Client: The target is the TetR family transcriptional regulator C-terminal domain-containing protein from Actinomycetes: MANLADFDSRPGQVRDALSRQHRDWLALIESELRHAVDAGEIAELDTGLVAFQIDAVLAAANTALRLGDEDAVDKVRRVVDGFLAPPR

The starting nanobody is: EVQLLESGGGLVQAGDSLRLSCAASGRTVLVSVTGWFRQAPGKEREFVAAINLRSGSTYYADSVKGRFTISRDNAKNTVYLQMNSLKPEDTAIYYCAAAILMNDFGVSDERVYLYWGQGTQVTVSS

Consultant: All structures and binding effects here are computed predictions that experiments would have to confirm.

Client: Numbering sequentially along each chain, what does I100V/Y113R in the binder's CDR3 do?

Consultant: It ranks lower, so the starting design remains the template. I100 rests against the target's W25 and L58, while Y113 only grazes its V73. The variant has no reliable docked position, and neither swap can be singled out.

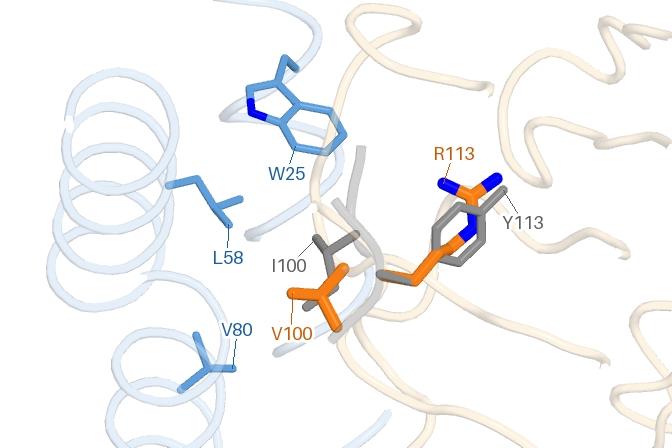
I100V/Y113R with target W25, L58 and V80; old side chains are gray, new ones orange and target residues blue. Dashes in these pictures mark polar contacts in a single prediction; the text goes by what most predictions agree on, which may be fewer bonds.

Client: What about M102K/L114W, also in CDR3?

Consultant: The modelled interface improves, and this becomes the template. K102 keeps methionine's contact with the target's W25, gives up H22 and forms a salt bridge with D55. W114 lies against the target's R77 and V80, whereas leucine touched V76 and hydrogen-bonded to R77 through the backbone. A charge pair and a broader ring could both help, but this step cannot separate them.

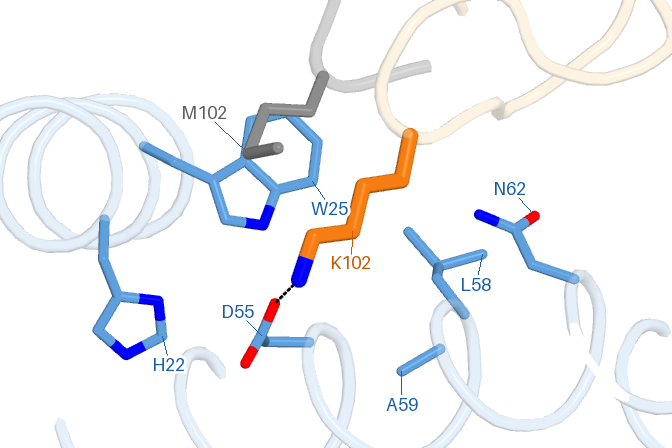
M102K with target residues including W25 and D55.

Client: And R54L in CDR2?

Consultant: The ranking hardly moves, so the template stays. Leucine retains arginine's contact with the target's L28 but cannot make its salt bridge to E32, which suggests that bridge is dispensable.

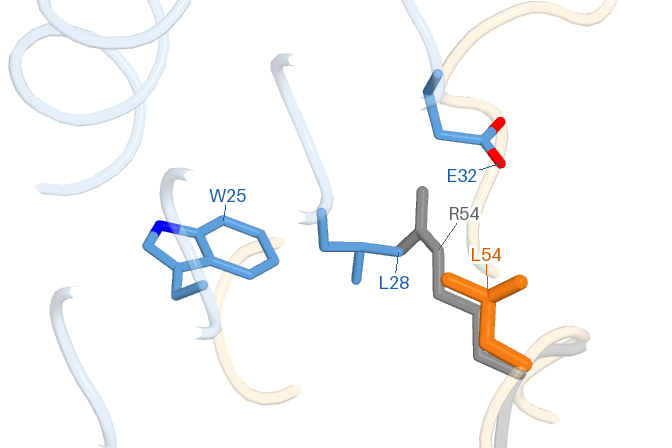
R54L with target W25, L28 and E32.

Client: How does T28S in CDR1 fare?

Consultant: It ranks lower and is dropped. Threonine only brushes the target's E41, and serine makes no lasting contact. The binder's L30 and F105 also lose contacts, so the missing methyl group may affect loop shape, though that is uncertain.

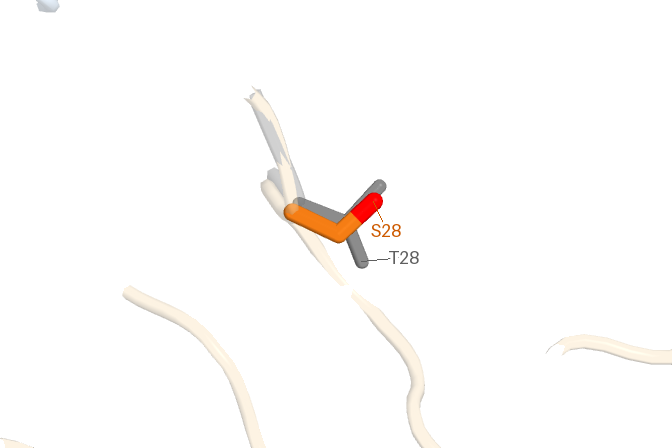
T28S, with no target residue near enough to draw.

Client: What happens with L30K in CDR1?

Consultant: The modelled interface deteriorates sharply, and leucine stays. It nestles among the target's I29, I54 and L84 and meets E32, including through a backbone hydrogen bond. Lysine merely skims E32. A charged tip probably suits this hydrophobic patch poorly, even with an acid nearby.

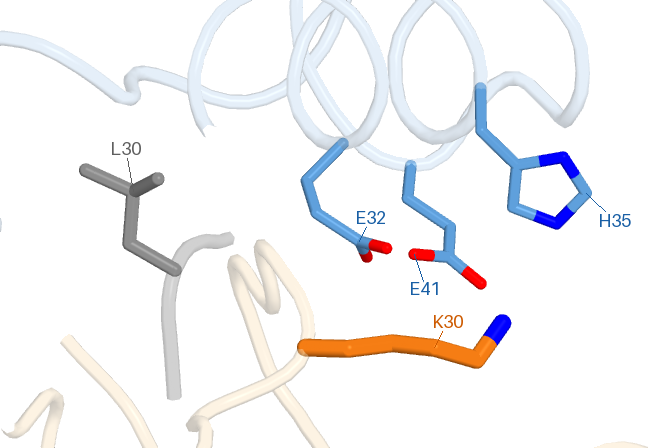
L30K with target E32, H35 and E41, the old binder overlaid on the new pose.

Client: And F105D in CDR3?

Consultant: It ranks about level, leaving the template unchanged. Phenylalanine covers the target's N62, L65 and R66, while aspartate finds no stable partner. Those ring contacts apparently add little, or are offset as the binder's R111 reaches the target's L65.

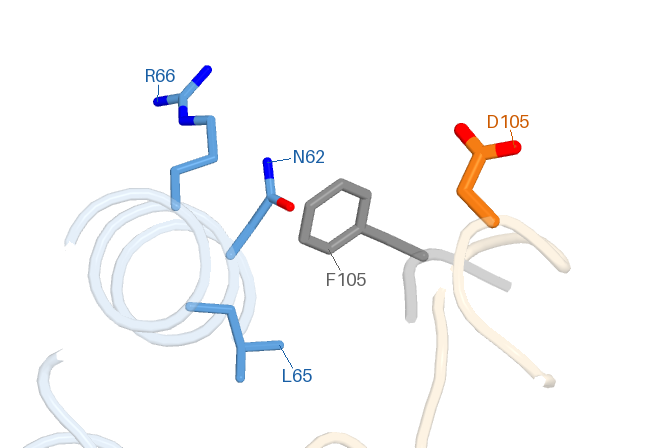
F105D with target N62, L65 and R66.

Client: What does L30F/F105W give?

Consultant: It ranks far lower and is discarded. No dependable complex emerges to replace L30's fit by the target's I29 and I54, or F105's by L65. The larger rings may crowd the interface, but either swap could be responsible.

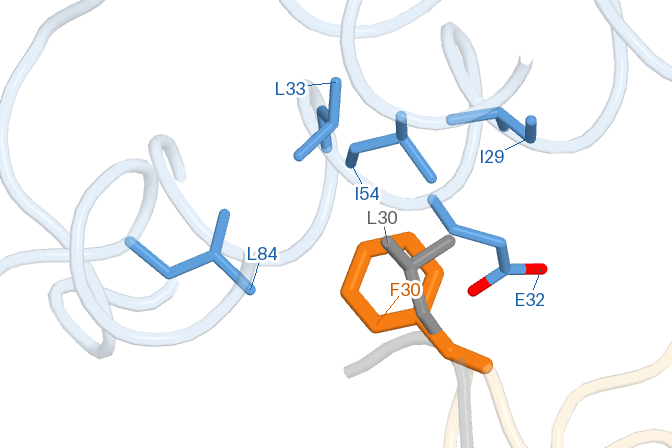
L30F with target I29, E32, L33, I54 and L84.

Client: How about K102S?

Consultant: The modelled interface deteriorates, so lysine stays. Serine still touches the target's W25, but the salt bridge to D55 disappears, and the binder's I100 loses the target's L58. Lysine's reach and charge both seem useful here.

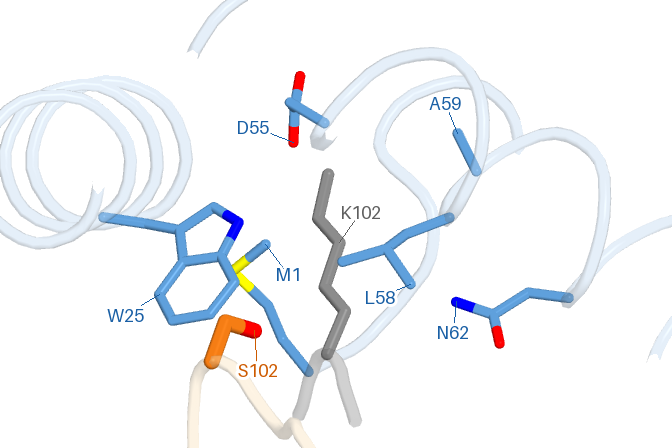
K102S with target residues including W25, D55 and L58.

Client: And L101I in CDR3?

Consultant: This ranks higher and becomes the template. Both side chains only graze the target's W25. Elsewhere, the binder's W114 gains the target's V76 and Y115 gains R77, but those shifts also appear in lower-ranked variants, so the contacts do not explain the gain.

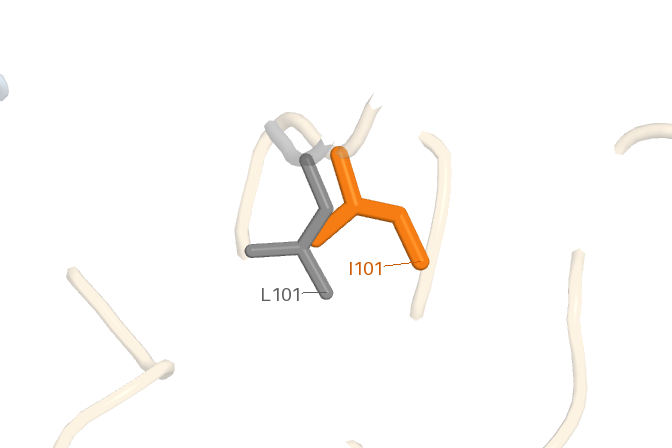
L101I, with no target residue within drawing range.

Client: What does S32N in CDR1 do?

Consultant: The modelled interface improves, and the swap joins the template. Serine has no persistent contact, and asparagine just brushes the target's W25. Meanwhile, the binder's L30 regains the target's I54, lost in the previous step, and K102 adds A59 and a backbone hydrogen bond to N62. The benefit may therefore come from how the loops settle.

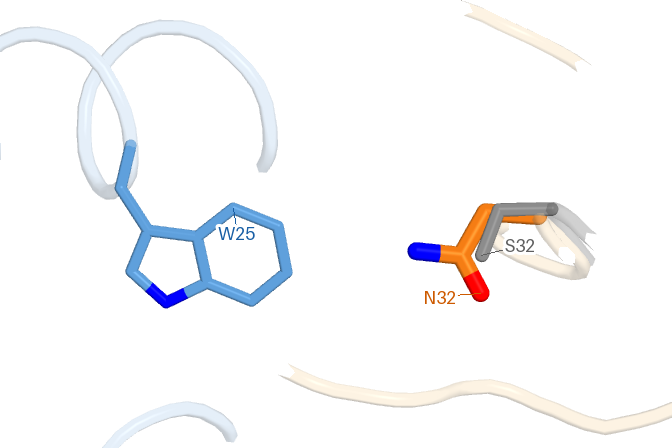
S32N with target W25.

Client: And V29M in CDR1?

Consultant: It ranks lower, so valine is kept. Methionine preserves the contacts with the target's A36 and L84 and adds I42, but the binder's L30 loses the target's I54. The longer chain may nudge its neighbour out of place.

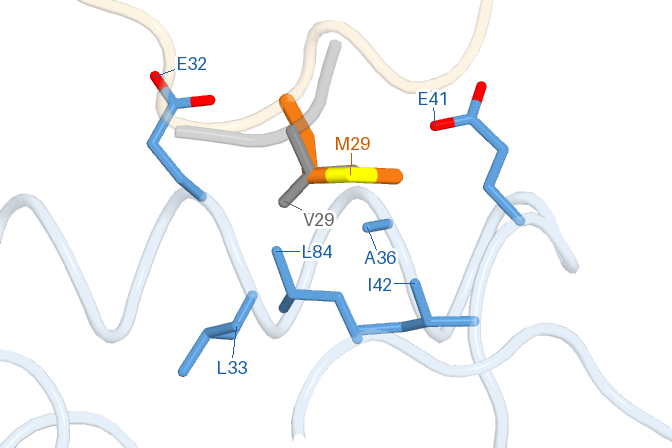
V29M with target residues including A36, I42 and L84.

Client: How does Y115K in CDR3 turn out?

Consultant: The modelled interface deteriorates, and tyrosine remains. It hydrogen-bonds to the target's D81, whereas lysine holds no contact despite its complementary charge. The rigid ring probably positions a donor better than a flexible chain does.

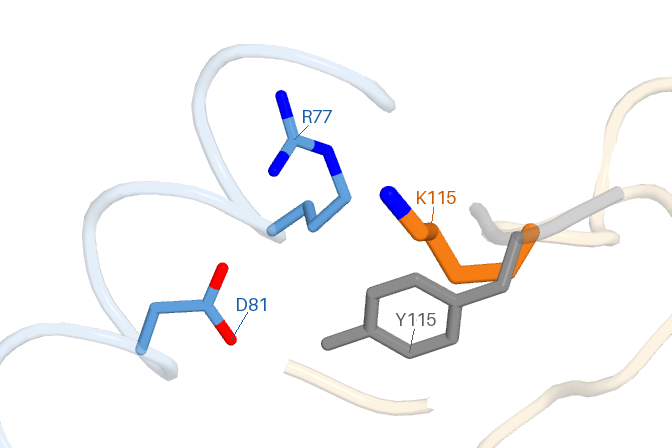
Y115K with target R77 and D81.

Client: What about R54T?

Consultant: The ranking is essentially unchanged, and so is the template. Threonine keeps the target's L28 and loses the E32 salt bridge, much as leucine does. The binder's R27 gains a bridge to the target's D81, without net benefit.

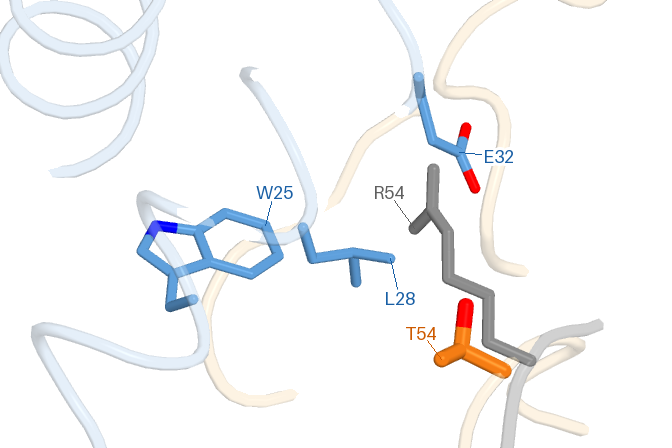
R54T with target W25, L28 and E32.

Client: And the reversion W114L?

Consultant: It ranks lower, so tryptophan stays. In this template the ring spans the target's L58, V76, R77 and V80, while leucine reaches only V76. Made alone, this swap shows that tryptophan contributes, probably by covering more nonpolar surface.

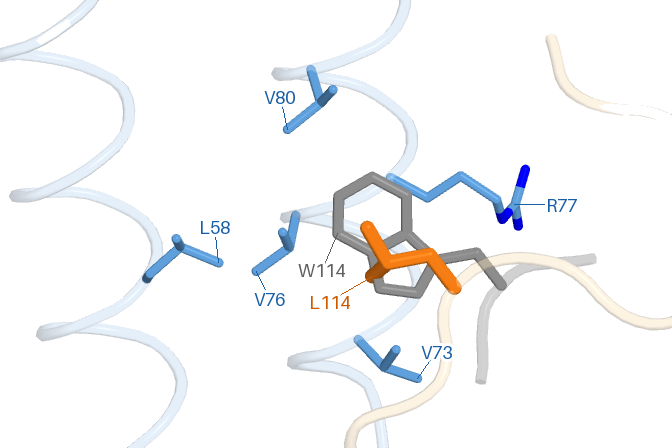
W114L with target L58, V73, V76, R77 and V80.

Client: What comes of K102P/F105D?

Consultant: The modelled interface deteriorates badly, and the pair is rejected. Proline touches the target's W25 and L58 but loses A59, the D55 salt bridge and the N62 hydrogen bond. D105 again gives up phenylalanine's contacts. Since F105D is neutral on an earlier template, proline is the likelier cause, though it is not tested alone.

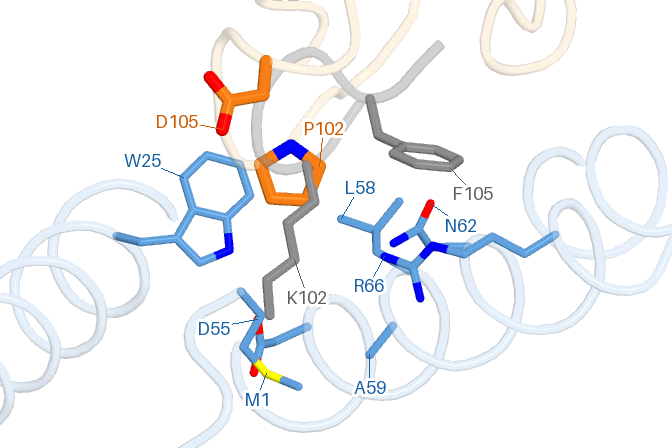
K102P/F105D with target residues including W25, D55, L58, N62 and R66.

Client: And R54K?

Consultant: It ranks about the same, and arginine is retained. Lysine keeps the salt bridge with the target's E32 but loses L28. Either contact can evidently go at little predicted cost.

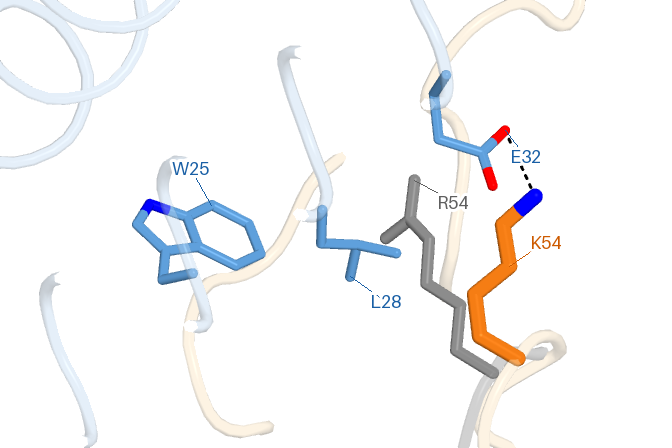
R54K with target W25, L28 and E32.

Client: What about K102N/W114E?

Consultant: It ranks far lower, with no trustworthy binding pose, and the template stands. The swaps remove the charge that pairs with the target's D55 and put an acid where tryptophan covers L58, V76 and V80. Both plausibly hurt, in unknown proportions.

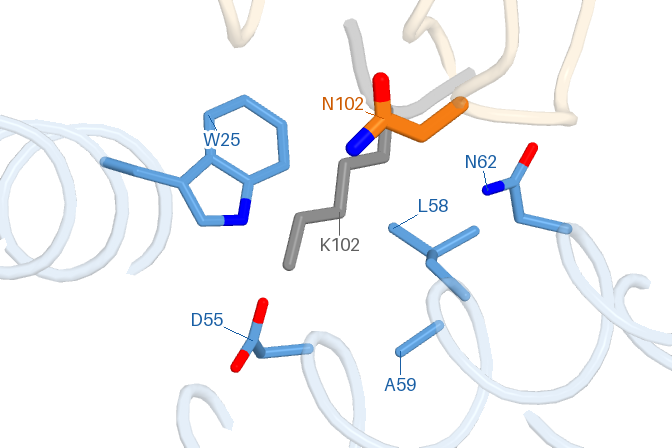
K102N with target W25, D55, L58, A59 and N62.

Client: Which design is best overall?

Consultant: The one carrying S32N/L101I/M102K/L114W, which ranks far higher than the start and has a confidently predicted interface: EVQLLESGGGLVQAGDSLRLSCAASGRTVLVNVTGWFRQAPGKEREFVAAINLRSGSTYYADSVKGRFTISRDNAKNTVYLQMNSLKPEDTAIYYCAAAIIKNDFGVSDERVYWYWGQGTQVTVSS

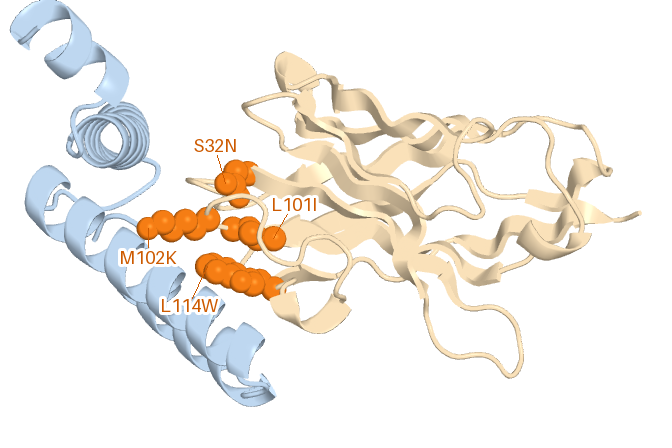
The final complex, with the target pale blue, the binder pale orange and side chains changed from the start as orange spheres.

Client: What does this target want from a binder?

Consultant: The predictions favor hydrophobic contact with its helices, supported by well-placed polar bonds. On the binder, that means leucine at 30 for the target's I29, I54 and L84, and a broad aromatic at 114 for L58, V76, R77 and V80. They also favor a long, positive side chain at 102 to reach the target's D55, and tyrosine at 115 to hydrogen-bond with D81.

Around these, the binder does better with T28, compact V29, N32 and I101, perhaps through loop shape. Position 54 tolerates varied side chains, and 105 accepts aspartate on its own.

The predictions argue against lysine at 30 or 115, a longer chain at 29, and shortening 102 or 114. An added contact or a nearby opposite charge is not enough if the side chain fits the site poorly.